Client: Which surface of the target does this binder cover?

Consultant: The target is subunit F of an archaeal A-type ATP synthase. The binder, an 82-residue miniprotein, lays two helices over a largely hydrophobic surface of strands and a neighbouring helix, with charged residues around the rim. Every structure and outcome here is computed, and none is measured.

Client: The target's sequence is: MKIVVVGDRDMINGFQLAGIKDSYEAEDPWKMKEILNEIKYMKDVAIVIISRRMAREIRDYINEWKKEKGIYPIILEIPDKKEVEVEDPMRSLVKRAIGIDILKR

The starting binder is: SLSSEVKALLKLLRENGIYDDEAIDQISDVLNKVDNRLKLPGDDDDSDEISETIVYGIALYAAEDGDAPEEVVEFARERAAQ

The two are predicted to dock like this:
């Protein structure tokens, strides 16, 4: 029985520390699609954890993949840190403004 | 249903703004599916271990840059000690 992770390096690092060995780096949605195509042929995959940011870019592919695979594996979409920064741009602007003021000394 | 430890971590992630409500709801829904509907190879209580491994990975990912609240870091450290 396997858990597979597909995401950027930071996401992969976090889940590898939890003991998930089947982790694959994808920096963009095209690469994620390529990896998901290979996961179709893996045996005993129960769950595939993927970057929500990238999954949004390939929603039609994810929907087709789910129809083709049936119940297993279950896809879990996790926000990556790049998505969190985009969704809360006001926090990012405040952080940068504070950091810039400190650096201007 | 999800263990009390998992629910506490998800609450911490939400309350500290690490994940939005949509993400927390999706994570909870998937983990409940694992717990209630999915029979995995290996059977028994495999679903609880899978759910905890996923949540542990989420906690470690959230703690990776050192911006995570101390409570999230502490959860990840305790699981690593087991």
């Amino acid at each position: 029985m396997k858990i597979v992770v597909v995401g950027d390096r930071d996401m992969i690092n976090g889940f590898q520390l939890a003991g998930i060995k089947d982790s694959y780096e994808a920096e963009d949605p095209w690469k994620m699609k390529e990896i998901l195509n290979e996961i179709k042929y893996m045996k005993d995959v129960a769950i595939v954890i993927i970057s929500r940011r990238m999954a949004r870019e390939i929603r039609d592919y994810i929907n087709e993949w789910k129809k083709e695979k049936g119940i297993y594996p279950i896809i879990l979409e996790i926000p990556d840190k790049k998505e969190v920064e985009v969704e809360d741009p006001m926090r990012s602007l405040v952080k940068r403004a504070i950091g810039i003021d400190i650096l201007k000394r | 249903s999800l263990s009390s430890e998992v629910k506490a971590l998800l609450k911490l992630l939400r309350e500290n703004g690490i994940y939005d409500d949509e993400a927390i709801d999706q994570i909870s829904d998937v983990l409940n599916k694992v717990d209630n509907r999915l029979k995995l190879p290996g059977d028994d209580d495999d679903s609880d271990e899978i759910s905890e491994t996923i949540v542990y990975g989420i906690a470690l990912y959230a703690a990776e840059d050192g911006d995570a609240p101390e409570e999230v870091v502490e959860f990840a450290r305790e699981r690593a000690a087991q």

Each round alters the working design, the best binder so far. How should a variant with valine 30 to isoleucine, threonine 53 to alanine and isoleucine 58 to glycine rank against the start?

Consultant: Far below it in predicted binding. Binder Val30 rests on target Ile74 and Leu76, binder Thr53 on target Ile3 and Ile20, and binder Ile58 on target Phe15 and Ile78. The variant cannot be placed reliably. Glycine removes hydrophobic bulk and tends to destabilize helices, making it a suspect, but the three effects are inseparable.

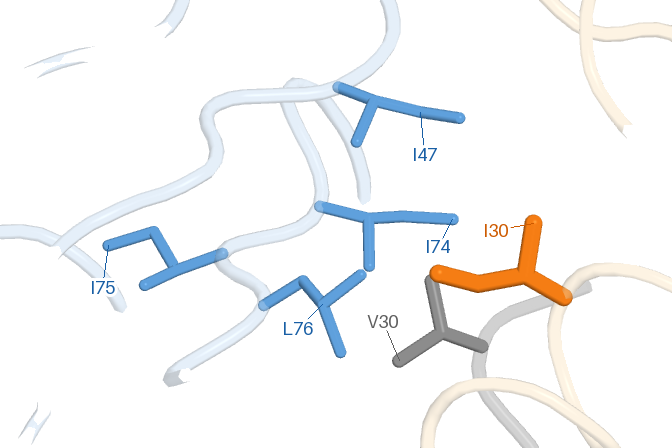
Valine 30 to isoleucine, with the old side chain gray, the new one orange, and target Ile47, Ile74, Ile75 and Leu76 blue. In every panel, a dashed line is a polar contact in that particular model; the discussion ignores those that don't recur across predictions.

Client: Could tyrosine 61 to lysine cost the binder some grip?

Consultant: Yes, the predicted grip loosens greatly. The tyrosine lies against target Asp10, Met11, Phe15, Asp80 and Lys81, hydrogen bonding with the last. With lysine, no dependable binding arrangement emerges. Despite the nearby aspartates, a charge probably sits badly against methionine and phenylalanine.

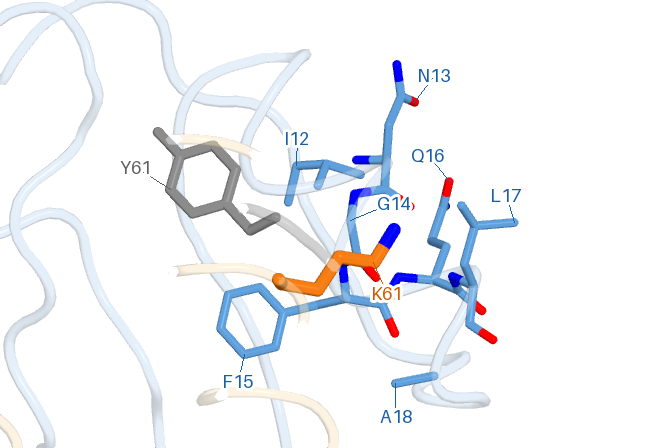
Tyrosine 61 to lysine, overlaid on the earlier pose, with target residues including Gly14, Phe15 and Ala18.

Client: Rate glutamate 22 to aspartate with alanine 23 to proline as positive, negative or null for affinity.

Consultant: Negative, by prediction. Binder position 22 gives up its faint contact with target Arg52 and Arg56. The proline still meets target Pro79, but the binder shifts. New hydrogen bonds form, while binder Asp20 loses its salt bridge to target Arg52, and packing on target Ile3 and Ile47 is reduced. Those losses apparently outweigh the gains.

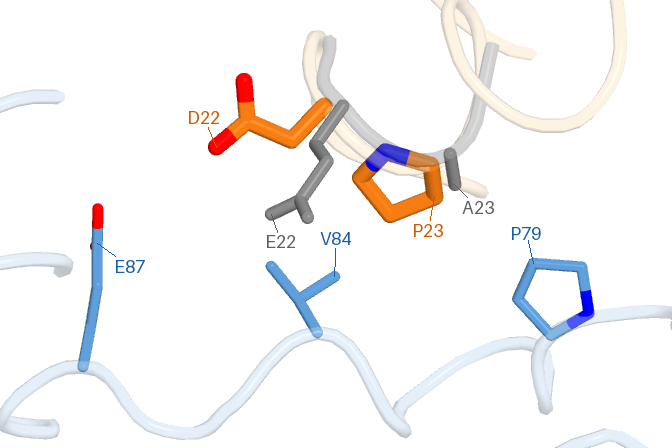
Alanine 23 to proline and glutamate 22 to aspartate, the old binder overlaid on the new pose, with target Pro79, Val84 and Glu87.

Client: How's binding affected by alanine 23 to tyrosine, isoleucine 54 to methionine and leucine 60 to valine?

Consultant: Very negatively, in the prediction. The alanine touches target Pro79, the isoleucine target Ile47 and Ile49, and the leucine target Gly14, Leu17 and Ala18. The variant finds no convincing placement. Crowding by the much larger tyrosine is one possible cause.

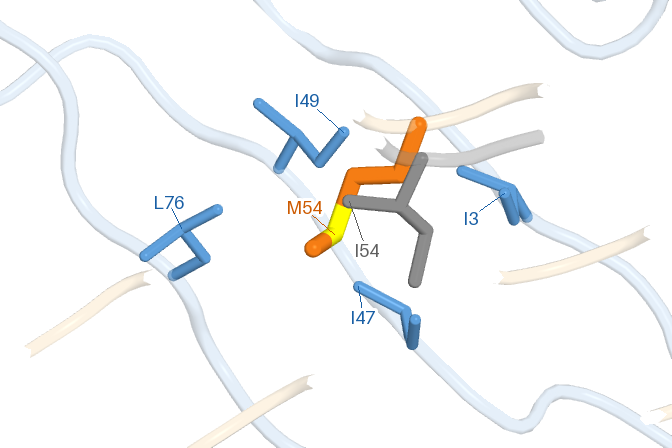
Isoleucine 54 to methionine, with target Ile3, Ile47, Ile49 and Leu76.

Client: Does glycine 57 to asparagine improve complementarity at the interface?

Consultant: No, predicted binding worsens sharply. The glycine only grazes target Gly14, Phe15 and Ala18, yet replacing it leaves no trustworthy complex. The binder and target helices probably pass too closely here to admit asparagine, so a residue with little contact can still matter.

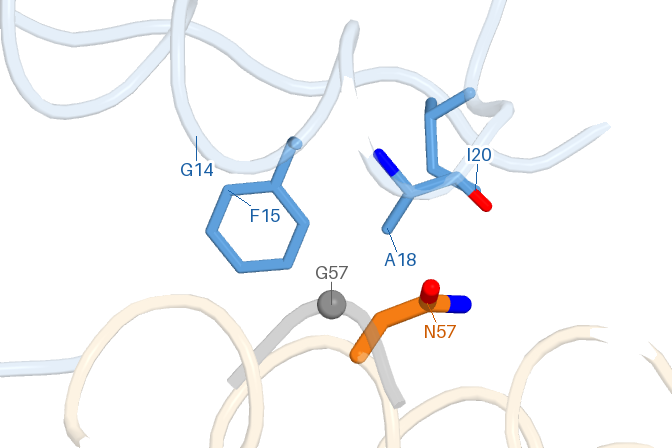
Glycine 57 to asparagine, with target Gly14, Phe15, Ala18 and Ile20.

Client: Where does glutamate 22 to aspartate with aspartate 65 to asparagine rank against the working design?

Consultant: Below it, as computed. The shorter binder Asp22 brushes target Arg52 but no longer reaches Arg56. Binder Asn65 avoids a like-charge encounter with target Asp10, but trades a salt bridge to target Lys81 for simple packing. Either substitution could be responsible.

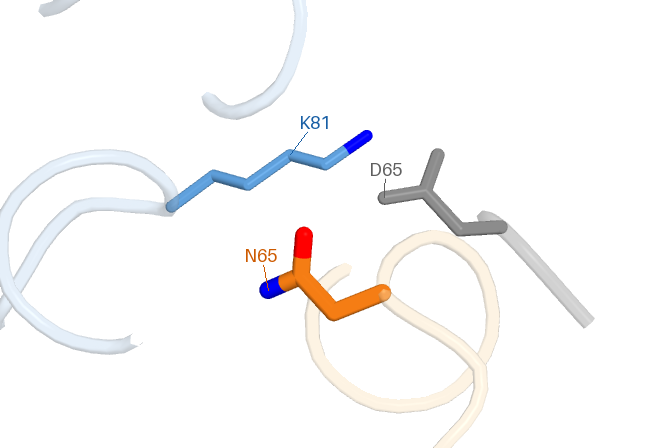
Aspartate 65 to asparagine, with target Lys81.

Client: Could glutamine 26 to arginine weaken the binder's hold?

Consultant: Yes, the modelled hold is far weaker. The glutamine leans on target Glu77, whereas the arginine variant has no reliable position. Pairing with that glutamate might look attractive, but arginine's length, or repulsion from nearby target Arg52, may prevent it.

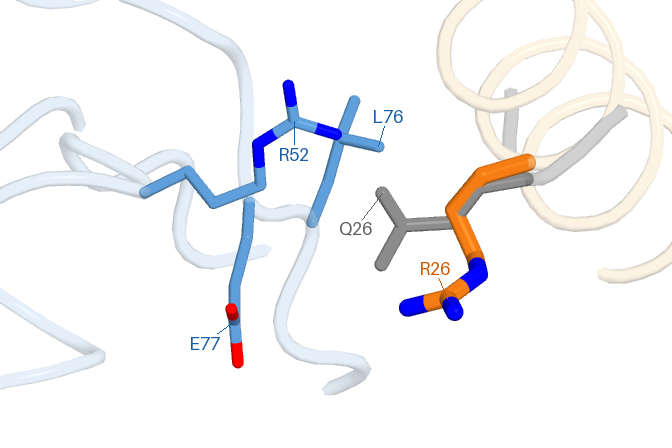
Glutamine 26 to arginine, with target Arg52, Leu76 and Glu77.

Client: Is glutamine 26 to phenylalanine with isoleucine 58 to tyrosine positive, negative or null for affinity?

Consultant: Strongly negative is the expectation. The glutamine meets target Glu77, and the isoleucine fits against target Phe15 and Ile78. With two aromatic rings in their place, the binding geometry becomes uncertain, perhaps because one or both lack room.

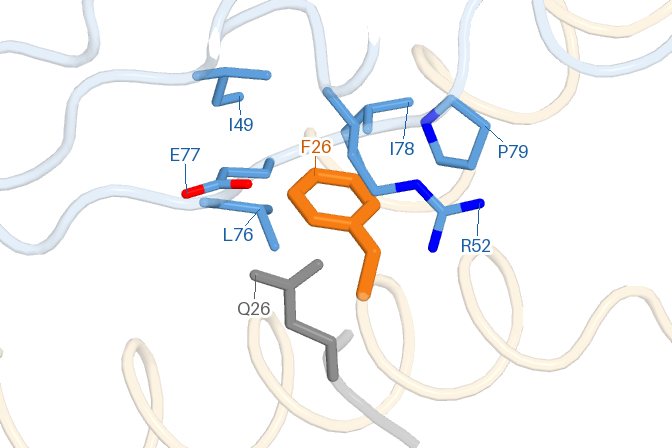
Glutamine 26 to phenylalanine, overlaid on the earlier pose, with target residues including Arg52, Leu76 and Glu77.

Client: What do glutamate 22 to leucine and isoleucine 54 to arginine do to binding?

Consultant: They are predicted to harm it badly, leaving no credible complex. Leucine removes an acid near target Arg52 and Arg56, while arginine puts a charge where isoleucine meets target Ile47 and Ile49. Burying that charge is a plausible cause, though it isn't tested alone.

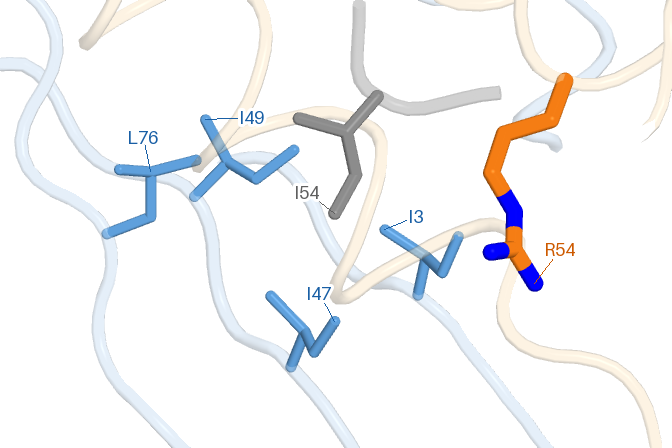
Isoleucine 54 to arginine, overlaid on the earlier pose, with target Ile3, Ile47, Ile49 and Leu76.

Client: Does tyrosine 61 to phenylalanine make the surfaces more complementary?

Consultant: Yes, predicted binding improves, and this becomes the working design. The ring keeps its neighbours and adds target Ile78. The hydroxyl's hydrogen bond to target Lys81 goes, but the backbone one stays, and binder Ala62 adds another. A wholly nonpolar ring seems to settle better here.

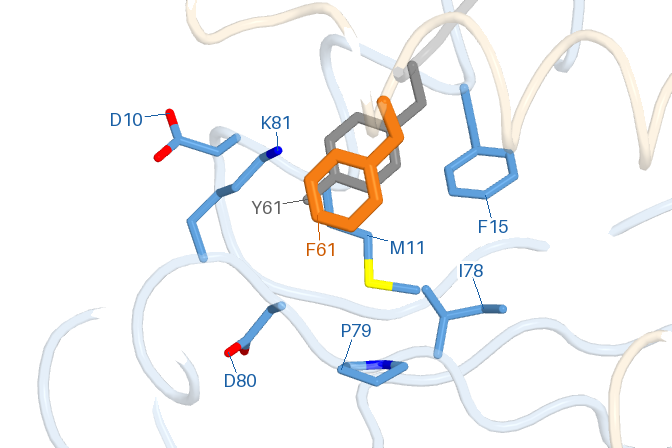
Tyrosine 61 to phenylalanine, with target residues including Met11, Phe15, Ile78 and Lys81.

Client: How should alanine 23 to valine with aspartate 43 to arginine rank against that design?

Consultant: Below it in predicted binding. The valine still touches target Pro79. The arginine packs against target Met1, which the aspartate only skims, and pairs with target Asp44. However, the working design's salt bridges from binder Asp20 to target Arg52, and from binder Glu22 to target Arg52 and Arg56, disappear. Valine's extra bulk may displace those neighbouring acids.

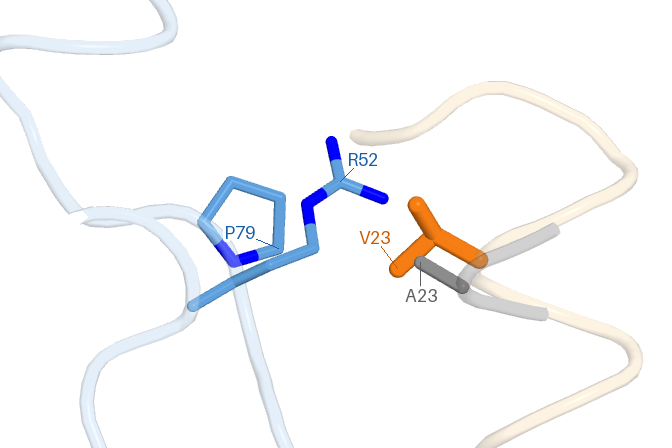
Alanine 23 to valine, with target Arg52 and Pro79.

Client: Could alanine 23 to methionine, arginine 37 to glutamate and glutamate 64 to alanine cost some grip?

Consultant: Yes, a great deal of the predicted grip. The methionine reaches target Ile78 as well as Pro79, but binder position 37 goes from packing against target Tyr72 to grazing it, and binder position 64 leaves target Asp10. The binder moves and the same salt bridges break, again alongside a larger residue at its position 23, although any of the three could contribute.

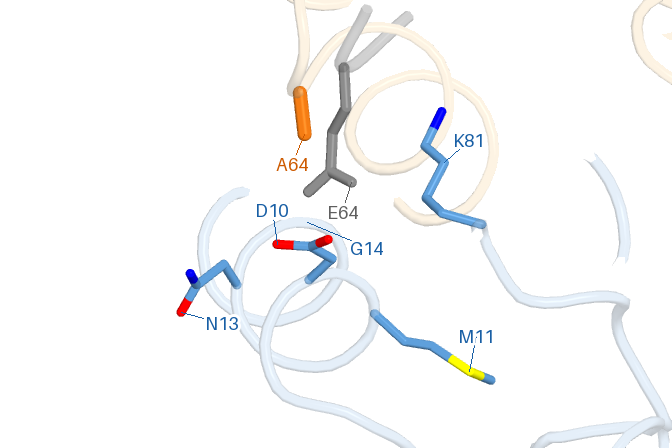
Glutamate 64 to alanine, with target residues including Asp10, Gly14 and Lys81.

Client: How would you rate glutamate 22 to tyrosine with leucine 38 to methionine for affinity?

Consultant: Strongly negative, as modelled. The tyrosine merely brushes target Arg52, where glutamate pairs with both arginines. Binder Met38 gains target Met1, where the leucine has no lasting contact, but binder Ala62 loses its hydrogen bond. The missing charge pairs are the likeliest explanation.

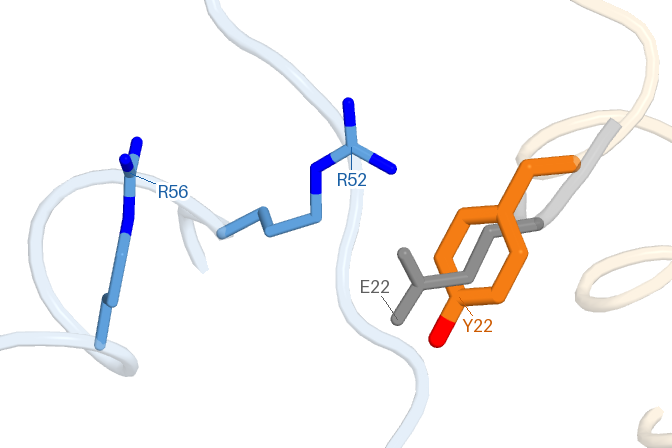
Glutamate 22 to tyrosine, with target Arg52 and Arg56.

Client: How's binding affected by tyrosine 56 to leucine, leucine 60 to isoleucine and glutamate 64 to methionine?

Consultant: Positively, by prediction, so all three join the working design. Binder Leu56 keeps the contact with target Ala18, and binder Ile60 adds target Gly14 to Leu17 and Ala18. Binder Met64 still touches target Asp10, now without a like charge. Less repulsion and closer packing may both help, despite the loss of binder Ala62's hydrogen bond.

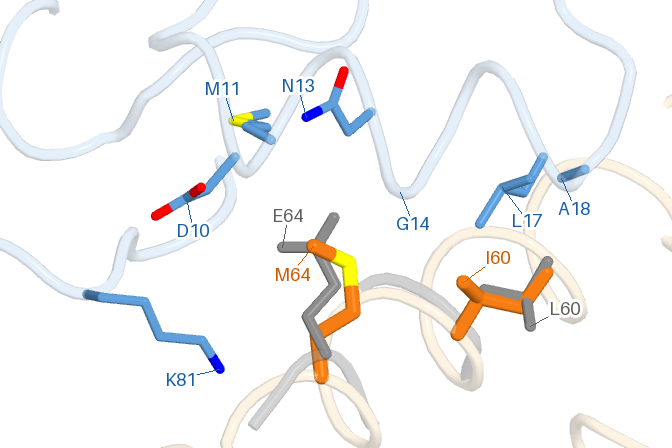
Glutamate 64 to methionine and leucine 60 to isoleucine, with target residues including Asp10, Gly14, Leu17 and Ala18.

Client: Does isoleucine 50 to alanine with phenylalanine 61 to leucine improve the fit?

Consultant: No, predicted binding is about unchanged, and neither is kept. Binder position 50 swaps target Ile3 for Met1, the leucine retains only target Met11 among the ring's partners, and binder Asp46 loses a hydrogen bond to target Met1. The contacts don't explain why this costs so little.

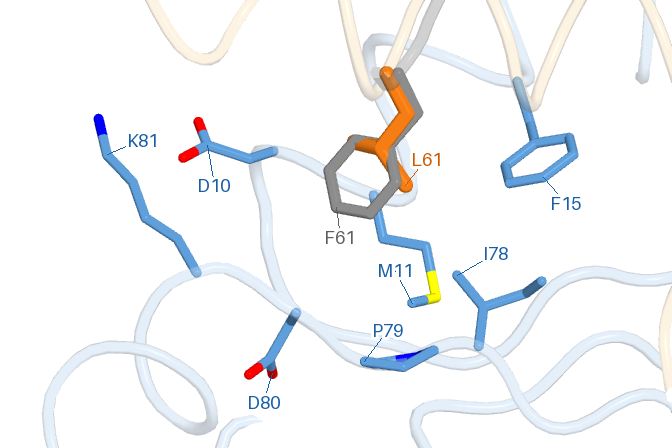
Phenylalanine 61 to leucine, with target residues including Met11, Phe15 and Ile78.

Client: Where does isoleucine 50 to leucine with isoleucine 54 to valine rank?

Consultant: Above the working design in computed binding, so both are carried forward. Binder Leu50 spreads from target Ile3 onto Met1 and Lys2, while the smaller binder Val54 eases off target Ile47. Elsewhere, binder Ile27 gains target Leu76, binder Met64 moves from target Asp10 to Lys95 and Gly99, and binder Phe61 releases target Lys81. The benefit may come from this wider repacking, and neither substitution can take sole credit.

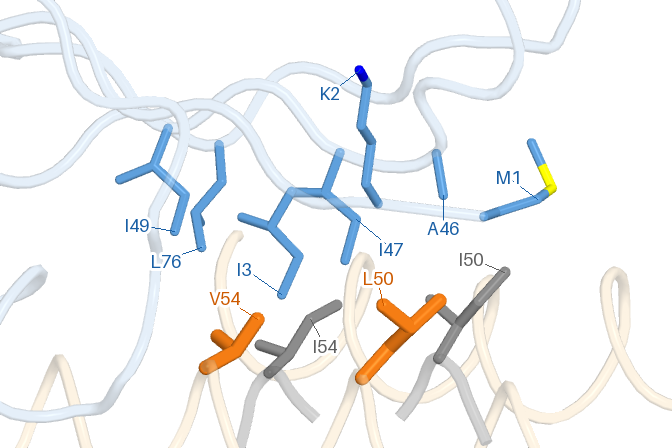
Isoleucine 50 to leucine and isoleucine 54 to valine, with target residues including Met1, Lys2, Ile3 and Ile47.

Client: Could aspartate 67 to proline loosen the grip?

Consultant: Yes, the predicted grip loosens severely. This loop aspartate forms a salt bridge with target Lys81, while proline makes no stable contact. The binder shifts, losing its salt bridge to target Arg56 and hydrogen bonds to the backbone of target Glu77 and Ile71. Both the lost charge and proline's rigidity could be responsible.

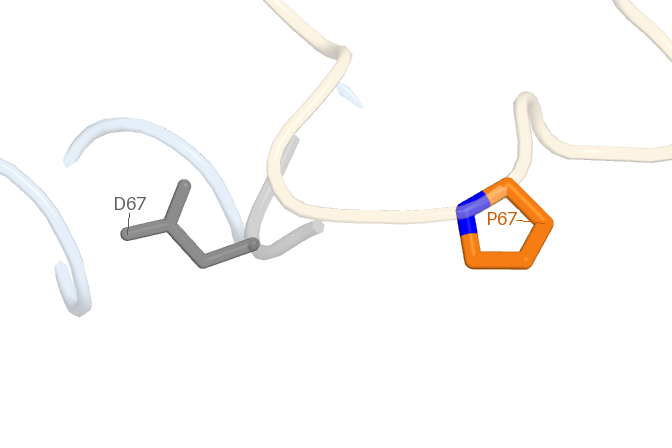
Aspartate 67 to proline, the old binder overlaid on the new pose, with no target residue close enough to draw.

Client: Which design is best overall?

Consultant: The working design from round sixteen, predicted to bind far better than the start, with a confidently modelled interface. Its new residues are Leu50, Val54, Leu56, Ile60, Phe61 and Met64.

Its sequence is: SLSSEVKALLKLLRENGIYDDEAIDQISDVLNKVDNRLKLPGDDDDSDELSETVVLGIAIFAAMDGDAPEEVVEFARERAAQ

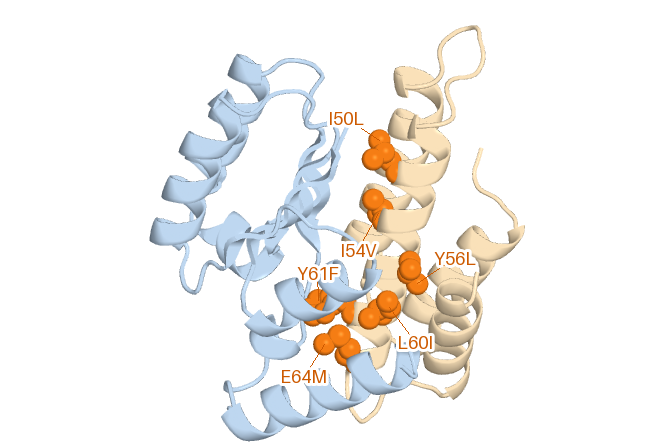
The final complex, with the target pale blue, the binder pale orange and side chains that differ from the start as orange spheres.

Client: So what does this target want from a binder?

Consultant: The predictions favor a closely sized hydrophobic centre. Binder Ile27, Val30, Val34, Leu50, Thr53 and Ile58 cover the target's strands, with a modest valine at 54 beside them. Binder Leu56, Ile60 and Met64 offer uncharged side chains to its helices. Binder position 61 does well with a nonpolar residue: phenylalanine beats tyrosine, and leucine is tolerated in the one pairing tried.

At the rim, they favor acids at binder positions 20 and 22, facing target Arg52 and Arg56, and at 65 and 67, facing target Lys95 and Lys81. Binder Gln26 and Arg37 supply hydrogen bonds to the target's backbone.

They argue against asparagine at binder position 57, arginine at 26, lysine at 61 and proline at 67. Less certainly, since these substitutions come with others, they favor keeping binder Ala23 small and Ile58 intact, and avoiding a charge at binder position 54.